Engineer: A phenylalanine sits on a strand near the end of our target, an IrrE N-terminal-like domain-containing protein from Enterococcus, or possibly one domain of it.

The target sequence is MNDYELLLEQISKEVPVIEMDLKVETGLDATYEDNVIYLDKNFSWVEKKIHLSEEFSHHKTSVGNIIDYNNPESRKQEWKARRDSIERLVSLDCLIDCAYANCRSKYECAEYLNVTEAFLDEVMEYYHAKYGNEYLYRGCIFNFTDESIFIINTNLN

The starting minibinder is MTRDEVVARLRAQAERRGVDPDRVDPDGVSLDELEFFLSALETYPNPEAIGFPEYAAAFARALGRRQ

A model of the two together, with the target as the first chain:
């Protein structure tokens, strides 16, 4: 099973997921409406994984709240959903694993993580905004910019 | 810091670790990267760069070691 199929199996236990010709019918790649996740079926499994994760994050972060486009709290809910989805698909531990996998480029790192390069750009921007330029995590120092991540293992025991 | 100042301190770190400071080769490494490497070397006794192969190689060259 690929990563999308594994994620789909887990998420389907909590919320119904329907794959359909959504893009043709609605112009949307994916959506979350009435406690159902809808995904366009005509994307790669990597892209569908990203779409599914994002809609599931809307499910998780919108429960018990009314979304209002003119409400500052609604804008915070959208940001929470995006953060939730990024951390689900690419954790700091995933970044350490990618580093040890000898990826030579953003393309190779995206391939290793089974995400798109565009998603990886969002990941880098997110962690840079969250932690600043340097962050110590589990004995590793991360150096974040919007365009790069460097990792040094401190080797402290 | 200037690039020359960072490189001088990297050579000192190499020497402290028993590496010939003349083997320090920072070519192709940005000043920001060298400053990050230097900070780790001055703070921790045995830091190890991990990440994209070009960055690990850059760290090794900045310290005068082969990857």
């Amino acid at each position: 099973m690929n990563d999308y199929e594994l994620l789909l199996e887990q998420i389907s236990k909590e919320v119904p997921v329907i794959e359909m010709d959504l893009k043709v019918e609605t112009g949307l790649d994916a959506t979350y409406e009435d406690n159902v996740i809808y995904l366009d079926k005509n994307f790669s499994w990597v892209e569908k994984k990203i779409h599914l994760s994002e809609e599931f994050s809307h499910h998780k972060t919108s429960v018990g709240n009314i979304i209002d486009y003119n409400n500052p709290e609604s804008r915070k809910q959208e940001w929470k959903a995006r953060r939730d989805s990024i951390e689900r698909l690419v954790s700091l531990d995933c970044l350490i694993d990618c580093a040890y996998a000898n990826c030579r480029s953003k393309y190779e790192c995206a391939e290793y993580l089974n995400v798109t390069e565009a998603f990886l750009d969002e990941v880098m921007e997110y962690y840079h905004a969250k932690y600043g330029n340097e962050y110590l995590y589990r004995g590793c120092i991360f150096n974040f910019t919007d365009e790069s991540i460097f990792i040094i293992n401190t080797n402290l025991n | 810091m200037t690039r020359d100042e960072v490189v001088a301190r990297l050579r000192a770190q190499a020497e402290r670790r028993g590496v010939d400071p003349d083997r320090v080769d920072p070519d192709g490494v940005s000043l920001d990267e060298l400053e990050f490497f230097l900070s780790a070397l001055e703070t921790y006794p045995n830091p190890e760069a991990i990440g994209f192969p070009e960055y690990a190689a850059a760290f090794a060259r900045a310290l005068g070691r082969r990857q």

What surrounds that phenylalanine?

Analyst: Target Phe150 belongs to a strand surface with Ile141, Asn143 and Ile152, met by the binder's second and third helices. A binder loop follows target residues 151 to 156 and reaches Ala99, Tyr100, Cys103 and Cys109. Throughout, residues numbered up to 67 are the binder's, and higher ones the target's. All structures and outcomes here are model predictions, untested by experiment.

Engineer: After p.Glu33Ser and p.Asn46Asp, does the binder bind more or less avidly?

Analyst: Apparently neither; predicted binding is about the same, so the starting design remains the incumbent, our best so far. Asp46 keeps Asn46's hydrogen bond to target Asn155, which uses the binder's backbone and so plausibly survives a side-chain swap. Ser33 grazes Phe150, where Glu33 has no steady contact, and Phe52 loses Cys103.

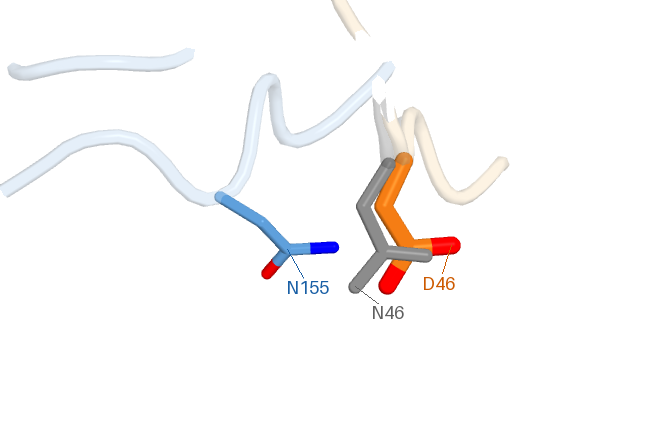
The p.Asn46Asp mutation beside target Asn155, with the old side chain gray, the new one orange and target residues blue. Throughout, dashed lines are the polar contacts of just the one model drawn; a bond that most other predictions lack is treated as absent in the text.

Engineer: Is p.Ile50Val with p.Pro53Trp a gain, a loss or neutral?

Analyst: A large predicted loss, with no reliable binding arrangement. Ile50 rests against Ala99, Tyr100 and Ile151 and pairs backbones with Ile151, while Pro53 meets Arg104. Valine may underfill the first spot, or tryptophan crowd the second.

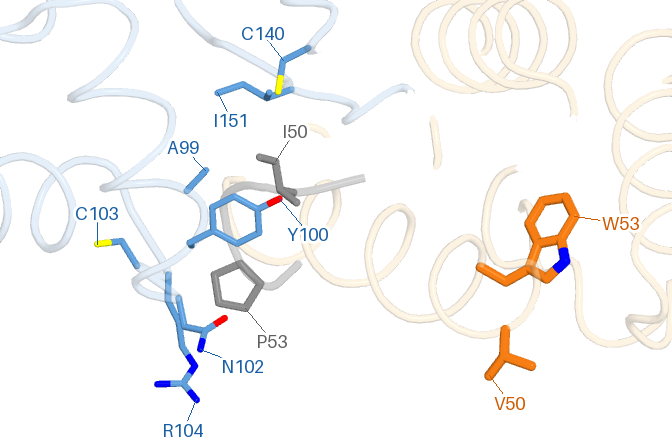
The p.Pro53Trp and p.Ile50Val mutations laid onto the earlier pose, near target Ala99, Tyr100, Arg104 and Ile151.

Engineer: Could p.Glu33Pro, p.Phe37Gln and p.Ala40Val cost the binder some grip?

Analyst: Yes, the predicted grip loosens sharply, and the binder's placement becomes uncertain. All are in the second helix, where Ala40 sits against Ile152 and Phe37 brushes it. Proline can disrupt a helix, glutamine removes a nonpolar ring and valine adds bulk; any could be responsible.

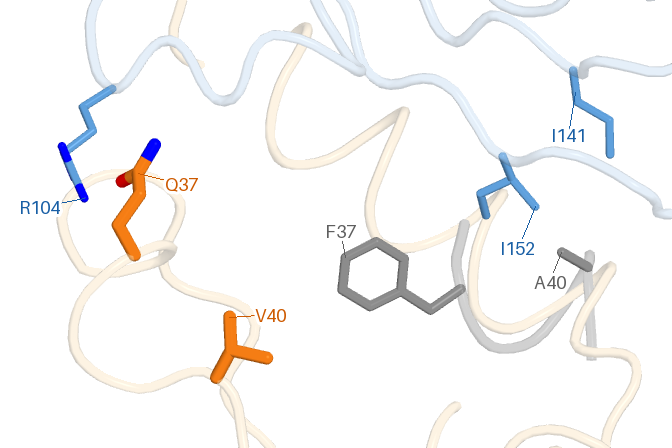
The p.Ala40Val and p.Phe37Gln mutations laid onto the earlier pose, near target Arg104, Ile141 and Ile152.

Engineer: If the incumbent acquires p.Tyr44Phe and p.Pro53Met, which way does binding move?

Analyst: Steeply downward, the model suggests, with no dependable complex. Loop residue Tyr44 lies against Ile141, Thr154 and Leu156, and phenylalanine removes only its hydroxyl. Methionine replaces the rigid proline beside Arg104, perhaps loosening the start of the third helix.

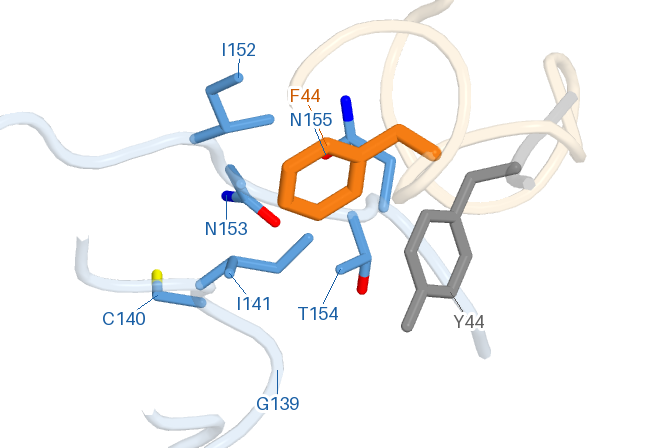
The p.Tyr44Phe mutation laid onto the earlier pose, near target Ile141, Ile152 and Thr154.

Engineer: With p.Ala40Gly, p.Tyr44Phe and p.Phe52Tyr, is binding more or less avid?

Analyst: Far less avid, by prediction, and the docking is unresolved. Glycine removes the methyl touching Ile152 and favors helices less, while Tyr52 adds a hydroxyl to the ring meeting Cys103 and Cys109. Phe44 appears again, but never alone, so its share is unknown.

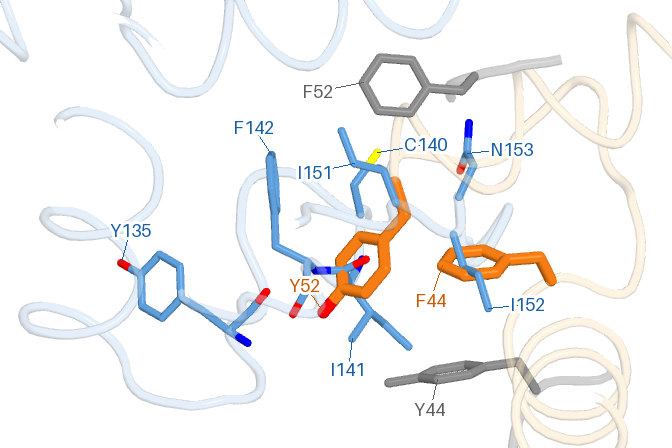
The p.Tyr44Phe and p.Phe52Tyr mutations laid onto the earlier pose, near target Ile141, Phe142 and Ile152.

Engineer: How would you label p.Tyr44Val with p.Glu54Tyr?

Analyst: A large computed loss, without a trustworthy fit. Valine probably cannot span Ile141, Thr154 and Leu156 as Tyr44 does. Tyr54 also removes a negative charge at the fringe of Arg104, so the causes are entangled.

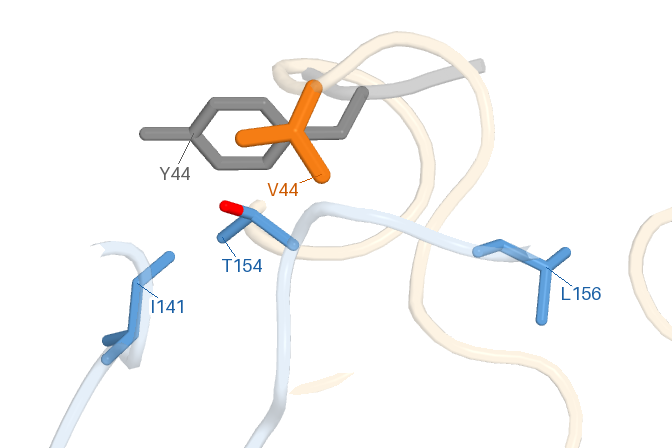
The p.Tyr44Val mutation beside target Ile141, Thr154 and Leu156.

Engineer: Might p.Glu33Gln, p.Phe52Tyr and p.Tyr55His weaken the grip?

Analyst: No, the predicted grip tightens, and this variant becomes the incumbent. Neutral Gln33 settles against Phe150, perhaps suiting an aromatic face better than glutamate. The smaller His55 keeps Tyr55's contact with that ring. Tyr52 retains Cys103 and Cys109 and adds Arg104 and Ser105. The credit cannot be divided, but tyrosine at 52 is evidently tolerable here.

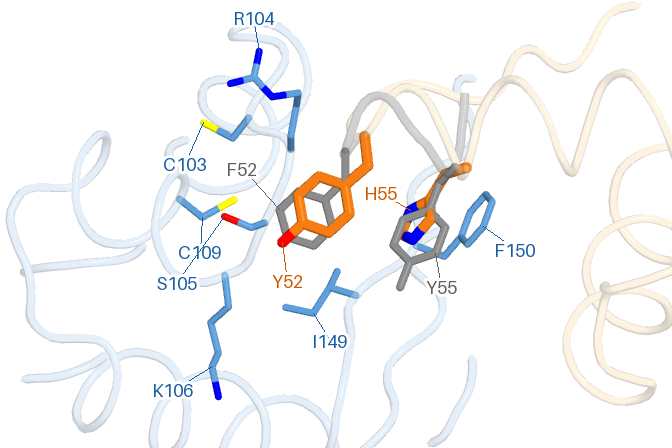
The p.Phe52Tyr and p.Tyr55His mutations near target Cys103, Arg104, Ser105, Cys109 and Phe150.

Engineer: Where would p.Glu48Ile and p.Tyr52Arg take binding?

Analyst: Far downward, most likely; the model cannot place the binder reliably. The incumbent's Glu48 pairs backbones with Asn153 and hydrogen-bonds to Asn155, which isoleucine's side chain cannot do. Arg52 would bring positive charge near Arg104 and Lys106, a plausible repulsion.

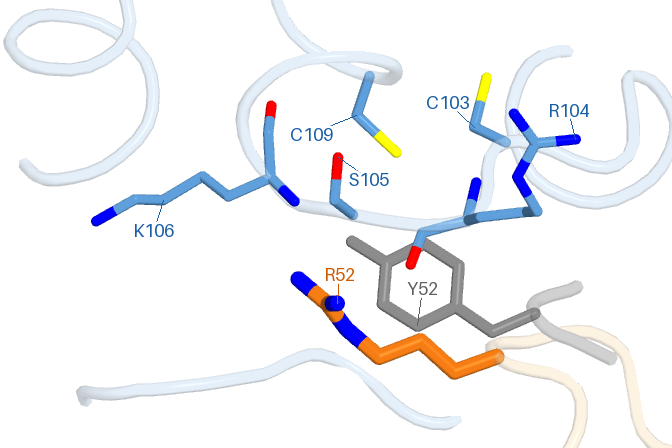
The p.Tyr52Arg mutation laid onto the earlier pose, near target Cys103, Arg104, Ser105 and Lys106.

Engineer: After p.Phe37Leu, p.Pro47Ser and p.Glu48Arg, more avid or less?

Analyst: Much less, it is predicted, with no settled complex. Phe37 now leans on Phe150, and leucine gives up that aromatic pairing. Pro47 only skims residues 152 to 155 but may stiffen the loop, and Arg48 reverses the charge beside Asn155.

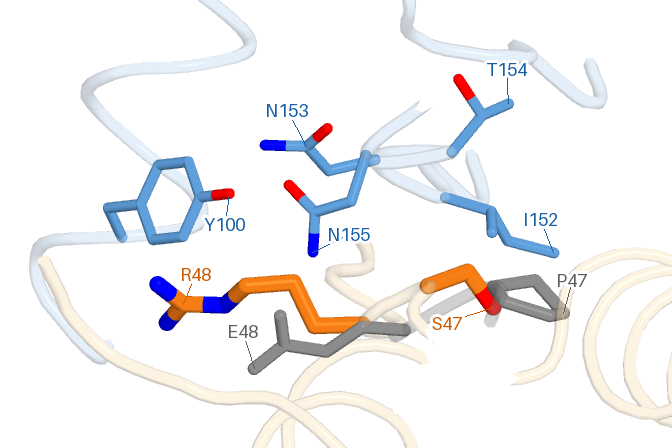
The p.Glu48Arg and p.Pro47Ser mutations near target Tyr100 and residues Ile152 to Asn155.

Engineer: Gain, loss or neutral for p.Phe36Tyr with p.Ala49Pro?

Analyst: A predicted gain, and the new incumbent. Helical Tyr36 keeps phenylalanine's broad footing on Glu134, Ile141, Phe142, Asn143, Phe150 and Ile152, and adds hydrogen bonds to the backbones of Ile141, Phe150 and Ile152. Pro49 trades alanine's Phe150 contact for a light touch on Ile151 and Ile152, and Tyr52 loses Cys103. Either the new bonds or a stiffer loop could explain the gain.

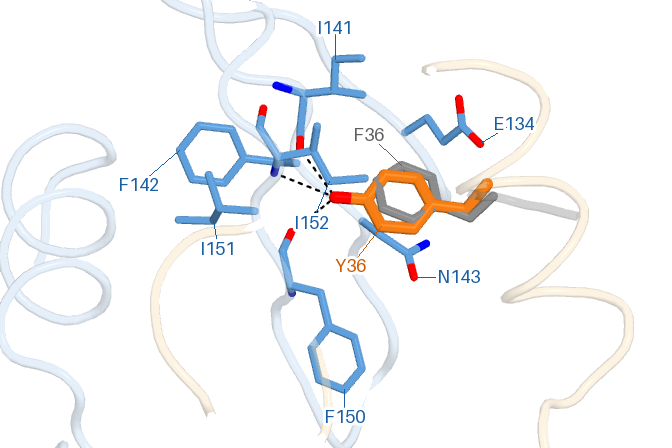
The p.Phe36Tyr mutation among target Glu134, Ile141, Asn143, Phe150 and Ile152.

Engineer: Could p.Pro47Ala and p.Glu48Phe cost some grip?

Analyst: Yes, a great deal in the prediction, which offers no credible docking. Alanine frees the loop running beside residues 152 to 155, and phenylalanine's ring cannot replace Glu48's hydrogen bond to Asn155. Either might unsettle the backbone pairing with Asn153.

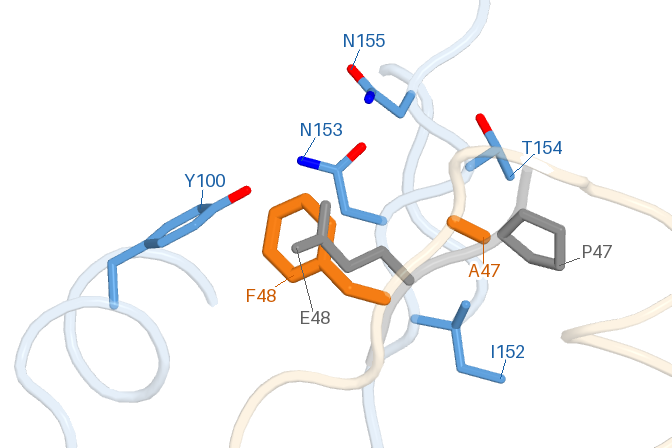
The p.Glu48Phe and p.Pro47Ala mutations near target Tyr100, Asn153 and Asn155.

Engineer: Suppose the incumbent takes p.Tyr36Ile and p.Glu48Trp. Which direction?

Analyst: Downward, by prediction. Ile36 reaches only Asn143 and Phe150 and loses tyrosine's hydrogen bonds, suggesting that this broad surface suits a ring. Trp48 keeps the backbone pairing with Asn153 but loses the Asn155 bond. Elsewhere, Pro45 gains Leu156 and Phe59 leaves Ile152.

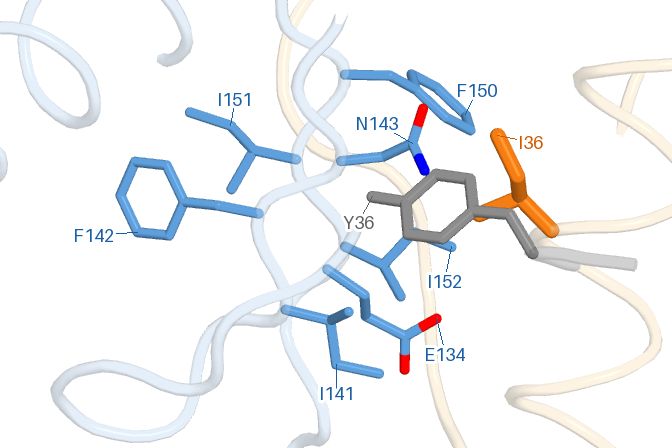
The p.Tyr36Ile mutation among target Ile141, Asn143, Phe150 and Ile152.

Engineer: Do p.Tyr36Phe, p.Pro49Ala and p.Tyr52Leu make binding more or less avid?

Analyst: More avid, the model says, and this becomes the incumbent. Phe36 gives up the hydrogen bonds and Phe142, Ala49 regains Phe150, and Gln33 gains a hydrogen bond to Asn143. Leu52 meets Cys103, Arg104 and Ser105, whereas Tyr52 has shifted to Arg104 and Phe150. Since 36 and 49 simply revert, only leucine separates this from the earlier incumbent with Phe36, Ala49 and Tyr52, so it earns the credit for that net advance. Its compact nonpolar side chain may fit the target loop better.

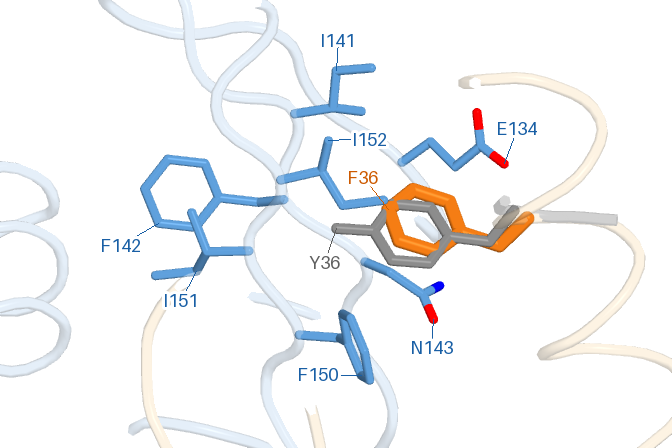
The p.Tyr36Phe mutation among target Glu134, Ile141, Asn143, Phe150 and Ile152.

Engineer: What label goes on p.Phe36Tyr with p.Ala49Gln?

Analyst: A large predicted loss, leaving the binder's position in doubt. Tyr36 appears in an earlier gain, so suspicion falls on long, polar glutamine replacing Ala49 against Phe150. Tyrosine might also behave differently with Leu52 present and Pro49 absent.

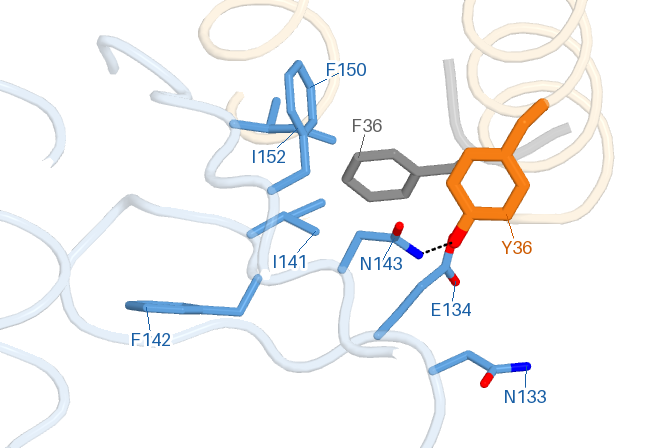
The p.Phe36Tyr mutation near target Glu134, Ile141, Asn143, Phe150 and Ile152.

Engineer: Would p.Arg23Glu and p.His55Tyr loosen the grip?

Analyst: Yes, greatly, as modelled. Tyr55 has no steady contact where His55 meets Phe150. Gln33 loses its bond to Asn143, and Gly51 its backbone bond to Ala99. Phe37 moves from Phe150 to Ile152, while Leu52 picks up Phe150. Position 23 has no steady target contact either way, though reversing its charge could affect the binder's fold.

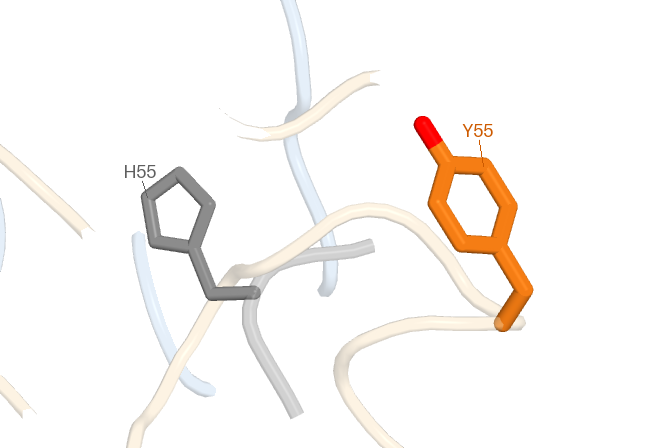
The p.His55Tyr mutation, with the old binder laid onto the new pose and no target residue close enough to draw.

Engineer: If the incumbent acquires p.Arg23Glu, p.His55Tyr and p.Arg65Ala, where does binding go?

Analyst: Far downward, the prediction says. Tyr55 does reach Phe150 here, and position 65, like 23, has no steady contact before or after. The Gln33 bond to Asn143 again disappears, but the contacts hardly explain so large a drop. Glu23 and Tyr55 remain inseparable.

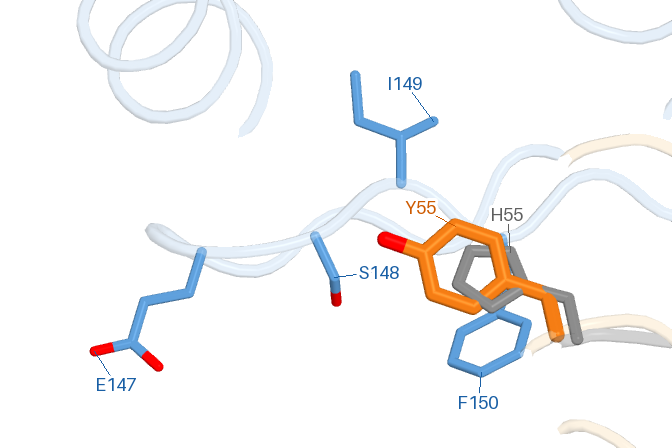
The p.His55Tyr mutation near target Glu147, Ser148, Ile149 and Phe150.

Engineer: After p.Glu48Phe and p.Phe59Leu, is the binder more or less avid?

Analyst: Far less, by prediction, with no convincing bound arrangement. Phe48 again removes the polar partner for Asn155, and leucine shrinks the third-helix side chain resting on Ile152. Both could contribute.

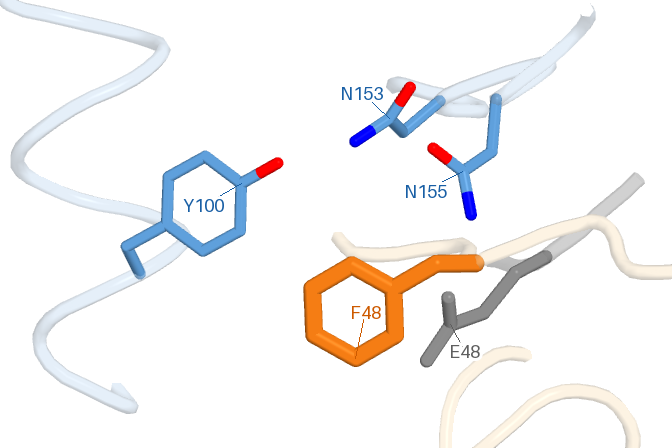
The p.Glu48Phe mutation near target Tyr100, Asn153 and Asn155.

Engineer: Which design is best overall?

Analyst: The one carrying p.Glu33Gln, p.Phe52Leu and p.Tyr55His relative to the start. It is predicted to bind far better, with a confidently modelled interface.

Its sequence is MTRDEVVARLRAQAERRGVDPDRVDPDGVSLDQLEFFLSALETYPNPEAIGLPEHAAAFARALGRRQ

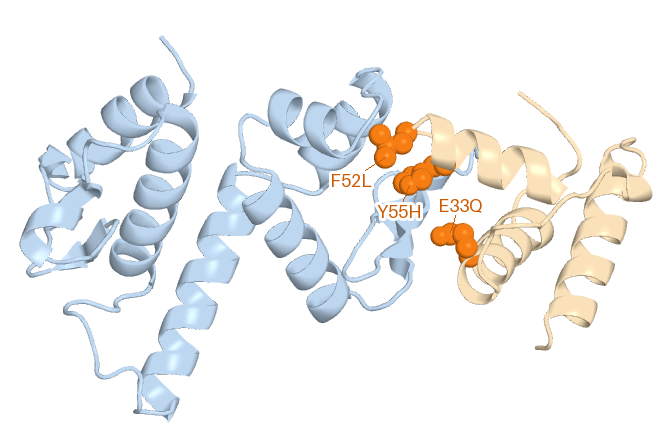
The final complex, with the target pale blue, the binder pale orange and side chains that differ from the start as orange spheres.

Engineer: So what does this target want from a binder?

Analyst: The predictions favor close, largely nonpolar cover of Ile141, Phe150 and Ile152. That means an aromatic ring at binder position 36, Phe37 and Phe59 alongside, and small alanines at 40 and 49. Gln33 and His55 add uncharged or weakly basic polar groups around Phe150, with Gln33 bonding to Asn143.

They also favor a loop that pairs backbones with the target: Glu48 with Asn153, Ile50 with Ile151 and Gly51 with Ala99. Tyr44 covers Ile141, Thr154 and Leu156, while leucine at 52 and proline at 53 suit the loop around Arg104.

The predictions argue against nonpolar or positive replacements for Glu48, removing either proline at 47 or 53, replacing Tyr44, shrinking the ring at 36, glutamine at 49, arginine at 52, and Glu23 with Tyr55. Each warning comes from combined mutations, so it is firmer for the combination than for any single residue.